The target is a polymer-forming cytoskeletal protein from Methanomicrobiaceae, or possibly one domain of it.

Target sequence: MKVFRDGNTFIAPAGSYFEGNVKINGDFVVPPLTHFWGVLDVAGNLELGPRSSVKSRVLCRNAVIGPHTEINGPLRASGDVTICDSAKIKTIEAAGDVILRPGVETGDVKSEGTIYVYGKVKSGKLFGRQVKVLRDPIQNPNPVSEDPRVPLRKDRSSSL

Starting binder sequence: NPGYEDLSEEEEEELRRKAEELARNLPRPVREFFEREMPSFRKWLVGILAEVGGDIEEAKRRLVELYDELQRLAQ

The predicted pose of the binder on its target:
Amino acid sequence: MKVFRDGNTFIAPAGSYFEGNVKINGDFVVPPLTHFWGVLDVAGNLELGPRSSVKSRVLCRNAVIGPHTEINGPLRASGDVTICDSAKIKTIEAAGDVILRPGVETGDVKSEGTIYVYGKVKSGKLFGRQVKVLRDPIQNPNPVSEDPRVPLRKDRSSSL
Amino acid sequence: NPGYEDLSEEEEEELRRKAEELARNLPRPVREFFEREMPSFRKWLVGILAEVGGDIEEAKRRLVELYDELQRLAQ
């Protein structure tokens, strides 16, 4: 396997196809459009770039799973998991917290911490210490408009 | 064949330097989107540059194209 090394962090070349199982003895940063056909076993933290895929299971410490990715097997993390917008994961198991962003599709999610669900998510059963369902502030940015032609309010008598 | 043995320290430093230049040259909406979504954004720019042989303009085009595609898919 050809990877770029930066200290304890391994970096895959973008757009690569890995046909076999991949084992990384450190942190692993995966650029966009990178595809793994086997098991992805990361000793440290995994960051999976947008539109990347894993056909089998993923093992790691903490995970950040980029938008529009696909993991066709279980994701098992010994730490925290963030699943970015519209990613598709078969199942999720985390020792820490799990964040599910809008459009995520997953099966059952198990967390020893809190499962945060932002916006509309398609999932199986959620098993966590607690489950919090929240609006996505990024997708709902509609502050009240201050129209200068309309007075904001009149808190006092009509005299100025 | 491990990829890190195929690159000299000089080649690795050159790619890191180009990644910083690429980040500065990206359109602001594109850079901010990936920085917000991907904590190691600057590190995986190195992976893109390695794929395109250090061609900053080609890497920029690919990132803008990916951004545009992700915006379309979000609709």

Every structure here, and every verdict on whether a change helps, hurts or maintains binding, comes from computation rather than measurement.

## Candidate 1: E37D and P39A

We begin with the binder's E37, in helix 2 near the target's like-charged D85, and its loop residue P39, against target E47 and V64. With E37D and P39A, the modelled interaction gets weaker, so the starting design remains the running best.

D37 touches target C84 but is still near D85. A39 makes a backbone hydrogen bond to E47 but gives up the proline's packing. Losing that rigid ring while keeping the repulsion may explain the result.

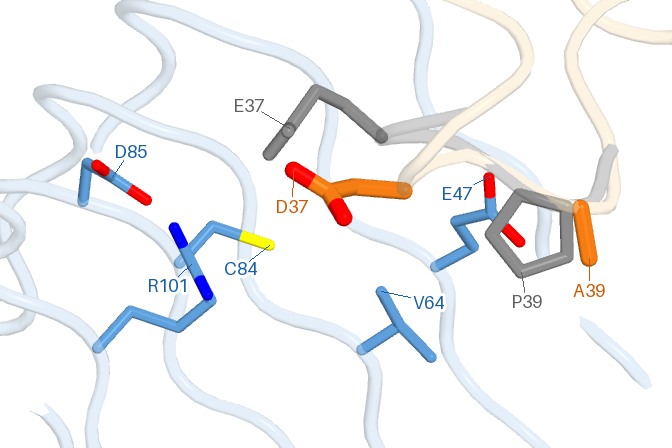
E37D and P39A near target E47, V64, C84 and D85, with old side chains gray, new ones orange and target residues blue. These views use one predicted model apiece and draw its polar contacts as dashes; the text follows the consensus of the predictions, so the two can differ.

## Candidate 2: G3D and S40T

G3, in the binder's strand, only grazes the target's first residues. Loop residue S40 rests on target V29 and hydrogen-bonds to E47. Together, G3D and S40T are computed to be strongly unfavorable.

Yet D3 gains a backbone hydrogen bond with target V3, and T40 keeps the serine's bonds. The contacts don't explain the loss, though a branched residue might crowd the loop.

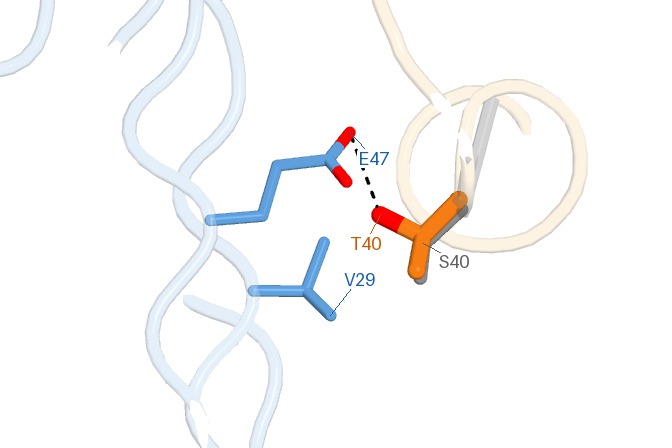
S40T beside target V29 and E47.

## Candidate 3: E12R and L70K

Binder E12, in helix 1, brushes target R5, while L70, in helix 4, lies against target P50, R51 and H68. After E12R and L70K, the modelled interaction is much weaker.

R12 forms a salt bridge with target D6, but binder K43 loses its own. K70 retains only H68, and a positive charge plausibly suits the neighborhood of R51 poorly.

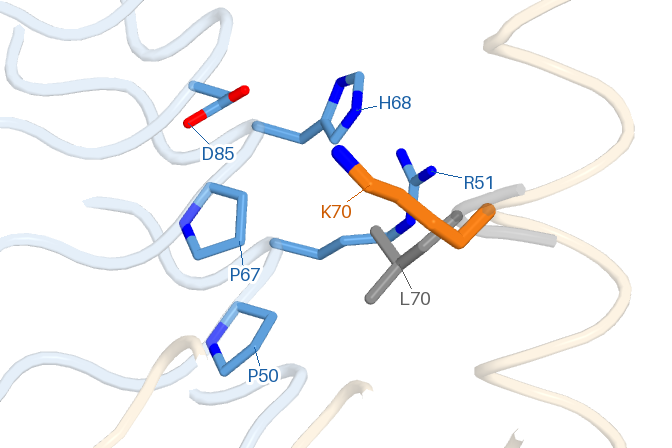
L70K among target P50, R51 and H68.

## Candidate 4: M38A and L70F

Here L70F is paired with M38A, which shortens a binder loop residue lying across target E47, P50 and G66. The computed effect is highly unfavorable.

The binder moves. F70 keeps the leucine's partners and adds target P67, while A38 hardly reaches E47. Lost methionine packing could be responsible, as could the bulkier ring.

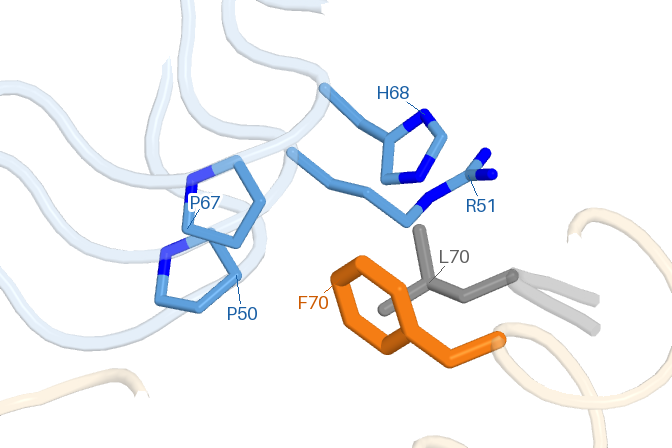
L70F with target P50, R51, P67 and H68.

## Candidate 5: V46I and G47F

In binder helix 3, V46 has no lasting target contact, and G47 shares a backbone hydrogen bond with target A14. V46I with G47F weakens the modelled interaction.

I46 still finds no partner. F47 reaches target F4, D6 and I11, but the binder repositions, losing the A14 bond and the salt bridge from its R16 to target D6. The ring may prevent the close approach that glycine allows.

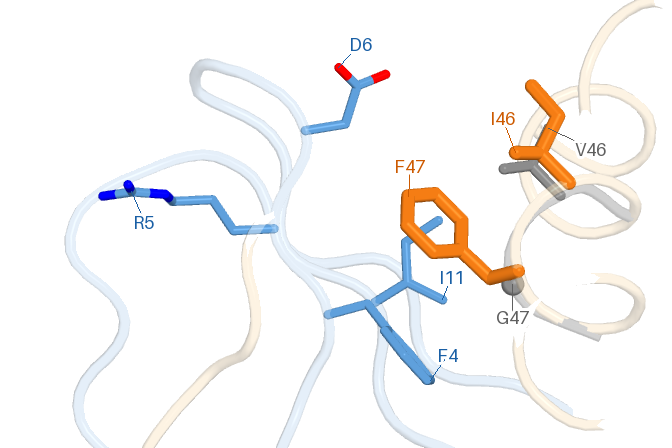
G47F and V46I near target F4, D6 and I11, with the old binder superimposed on the new arrangement.

## Candidate 6: L15A and L73F

The binder's L15, in helix 1, makes no regular target contact, and L73, in helix 4, touches target H68. L15A plus L73F is computed to be very unfavorable.

A15 stays off the target, and F73 adds R51, so the contacts offer no explanation. Trimming L15 might loosen the binder's own fold.

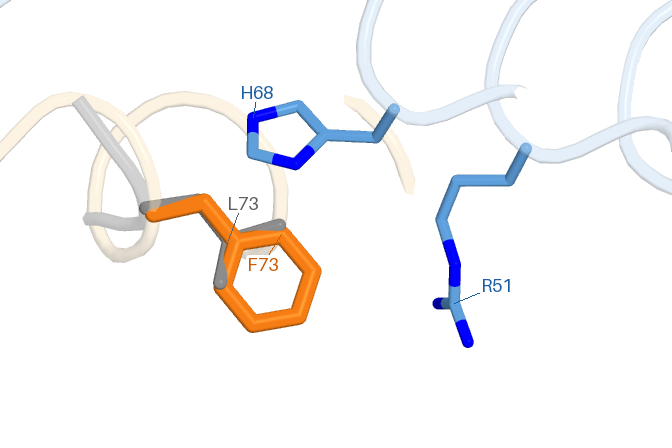
L73F beside target R51 and H68.

## Candidate 7: E37L and S40G

We return to binder E37, near target D85, and S40, against target V29 and E47. With E37L and S40G, the modelled interaction gets stronger, and this becomes the running best.

L37 removes the like-charge pairing that aspartate preserved and settles against target P50. G40 keeps the backbone bond to E47, so the serine's hydroxyl appears dispensable. Charge relief and a more compact loop may both contribute.

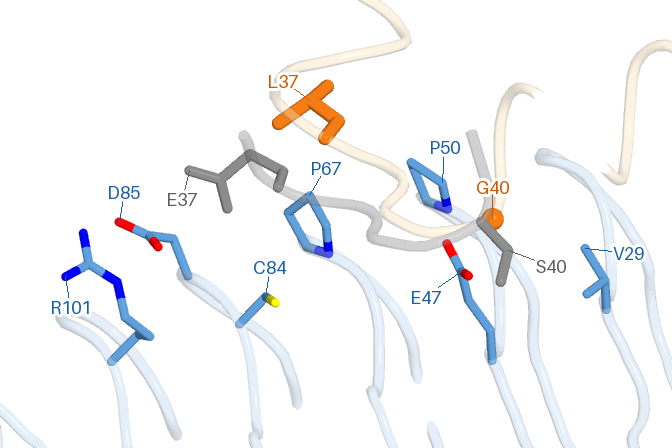
E37L and S40G near target V29, E47, P50 and D85.

## Candidate 8: L7I and R16I

In the running best, binder loop residue L7 has no consistent target contact, while R16, in helix 1, forms a salt bridge with target D6. L7I with R16I is computed to be favorable, and both carry forward.

I16 has no target partner, but I7 touches D6 and makes a backbone hydrogen bond with target R5. Isoleucine favors extended backbones, so it may lengthen the pairing between the binder's strand and the target's.

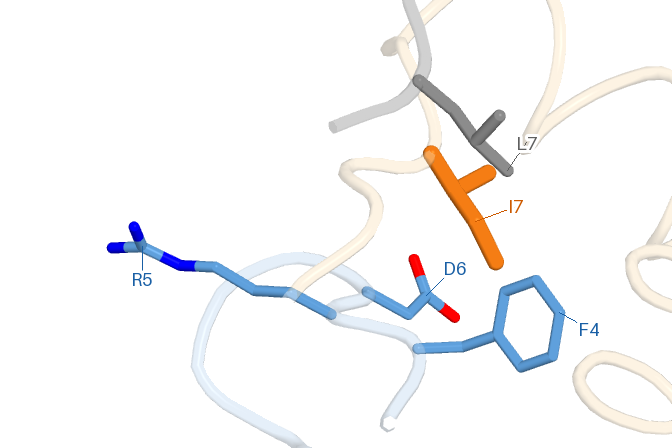
L7I beside target F4, R5 and D6, with the old binder superimposed on the new arrangement.

## Candidate 9: K43L and A50G

In binder helix 3, K43 lies along target D6, T9 and I11, forming a salt bridge with D6, and A50 meets target F4. K43L and A50G leave the modelled interaction far weaker.

Both replacements only skim their former partners. Leucine lacks lysine's reach and charge, while glycine removes a methyl group and can destabilize a helix. Either could be costly.

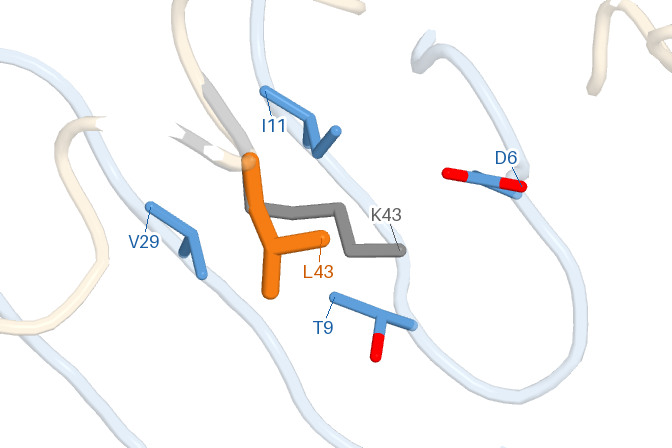
K43L near target D6, T9 and I11.

## Candidate 10: Y67D and L70N

In binder helix 4, Y67 has no persistent target contact, and L70 now sits against target P32, L33 and R51. Y67D with L70N is computed to be severely unfavorable.

No reliable bound arrangement emerges, so the new contacts are unknown. Small polar residues may undermine the helix or its hydrophobic face.

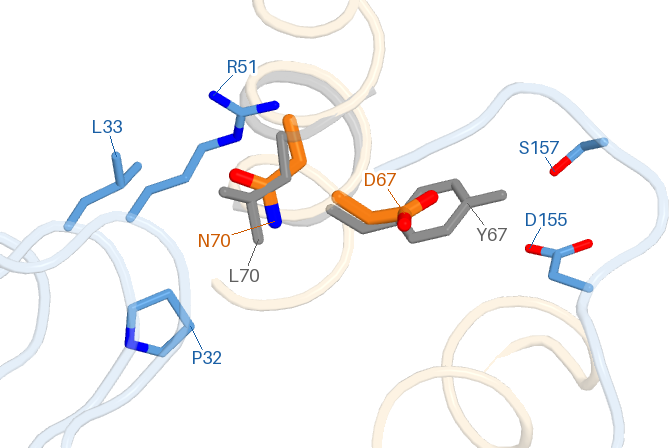
L70N and Y67D near target P32, L33 and R51, with the variant superimposed on the earlier design's arrangement.

## Candidate 11: N1W and E51M

Binder N1 touches target K23 and hydrogen-bonds to its backbone, while E51, in helix 3, leans on target F4. With N1W and E51M, the modelled interaction weakens sharply.

The binder relocates, and M51 meets target A14 instead. W1 still touches K23 but loses the hydrogen bond, and binder P2 leaves target V3, F18 and V22. This suggests that the binder's tip has lost its anchorage.

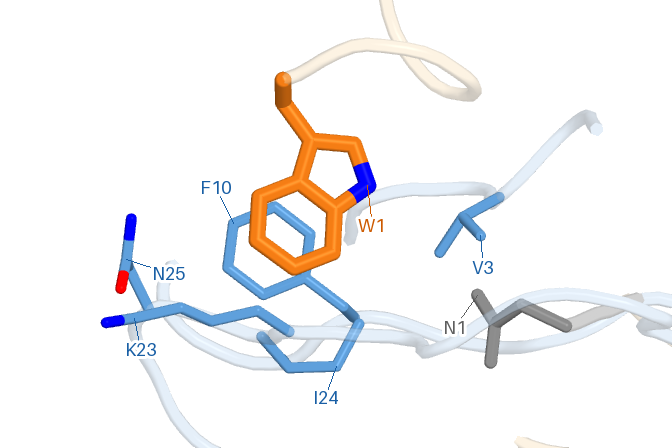
N1W near target K23, with the old binder superimposed on the new arrangement.

## Candidate 12: D6Q and E51D

D6, in the binder's strand, lightly contacts target R5, and binder E51 rests on target F4. The computed verdict on D6Q and E51D is strongly unfavorable.

Q6 lies against R5, but the binder moves, and D51 also exchanges F4 for A14. Keeping the negative charge may not be enough without glutamate's length.

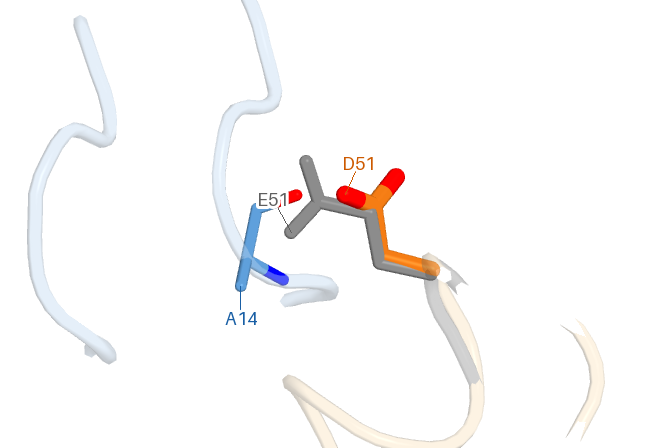
E51D beside target A14, with the old binder superimposed on the new arrangement.

## Candidate 13: E5I and L66M

The binder's strand residue E5 touches target K2 and F4, with a salt bridge to K2 and backbone bonds to V3 and R5. Its L66, in helix 4, contacts target P32 and L33. E5I and L66M strengthen the modelled interaction, giving a new running best.

I5 gives up the salt bridge but keeps the rest, and M66 has the leucine's partners. The gain may reflect isoleucine's preference for strands or methionine's flexible fit.

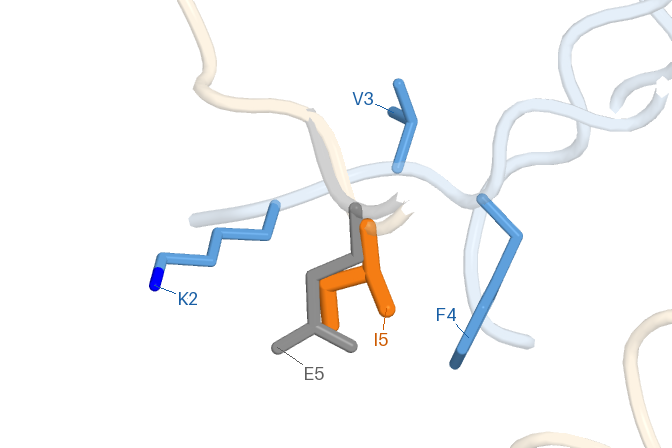
E5I alongside target K2, V3 and F4.

## Candidate 14: E51Y and L70R

Binder E51 now touches target F4 and P13, and L70 nestles among target P32, L33, R51 and L160. E51Y with L70R is computed to be deeply unfavorable.

The binder cannot be placed with confidence. Arginine would put a positive charge in a largely hydrophobic patch beside R51, a plausible problem, though tyrosine may share the blame.

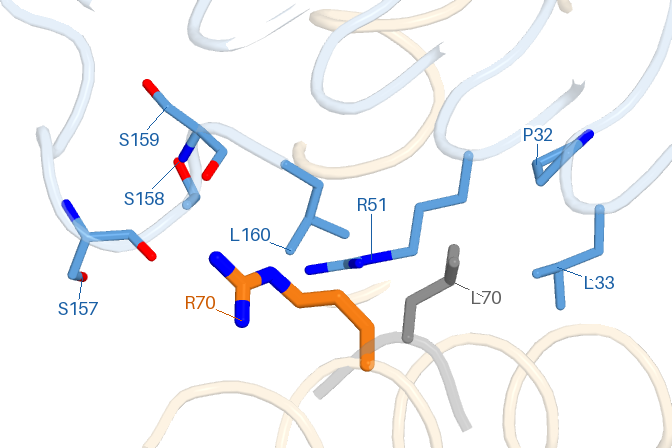
L70R near target P32, L33, R51 and L160, with the variant superimposed on the earlier design's arrangement.

## Candidate 15: D6N and A50T

Binder D6 now forms a salt bridge with target R5, and A50 contacts target F4. D6N and A50T leave the modelled interaction essentially unchanged, and neither is kept.

N6 only brushes R5, while T50 maintains the F4 contact. The salt bridge may matter little, unless threonine offsets its loss.

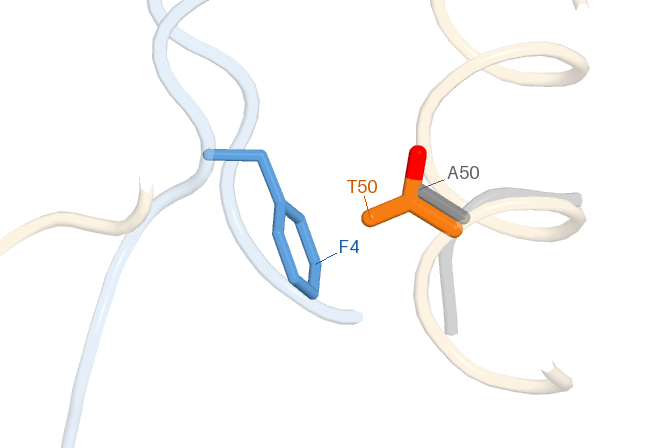
A50T against target F4.

## Candidate 16: W44V and E51L

In binder helix 3, W44 covers target P31 and P32, while E51 meets target F4 and P13. With W44V and E51L, the modelled interaction gets weaker.

V44 reaches only P31, and L51 moves to A14 as the binder resettles and its N1 leaves target K23. Valine probably cannot replace a broad aromatic ring against the prolines, though position 51 may also contribute.

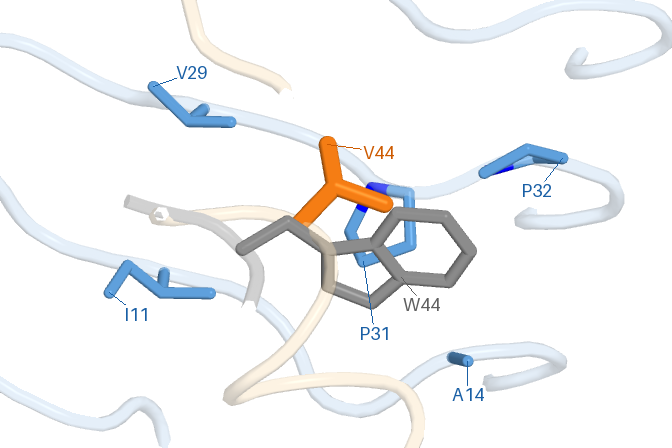
W44V near target P31 and P32.

## The overall best

Candidate 13 is the overall best, carrying E5I, L7I, R16I, E37L, S40G and L66M. Its interface is confidently modelled, and its predicted binding is far stronger than the starting design's.

Final binder sequence: NPGYIDISEEEEEELIRKAEELARNLPRPVREFFERLMPGFRKWLVGILAEVGGDIEEAKRRLVEMYDELQRLAQ

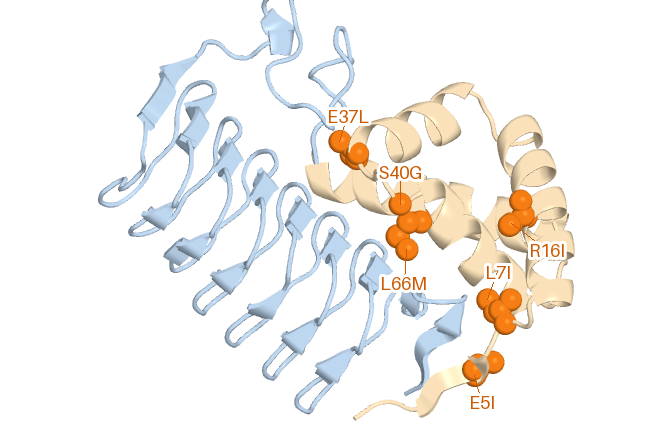
The whole final complex, with the target pale blue, the binder pale orange and side chains that differ from the start as orange spheres.

## What this target wants

Every change came with a partner, so individual preferences are inferences. The predictions favor a binder strand paired with the backbone of target V3 and R5, with isoleucines at binder positions 5 and 7, and with N1 and P2 securing the tip.

Along the binder's middle, they favor an uncharged, hydrophobic residue at 37, M38 and P39 for packing, and glycine at 40, whose backbone bonds to target E47. Binder K43 supplies reach and positive charge for target D6, and position 50 needs a small side chain against target F4. Around target P31, P32 and L33, they favor the binder's aromatic W44 and aliphatic M66 and L70.

They argue against an acid at binder position 37, bulk at 47, and shortening 38, 43 or 44. Every candidate that replaces binder E51 or L70 is computed to be unfavorable, so both are best retained. Salt bridges from binder positions 5 and 16 appear expendable, and the predictions favor preserving backbone pairing and hydrophobic fit over simply adding contacts.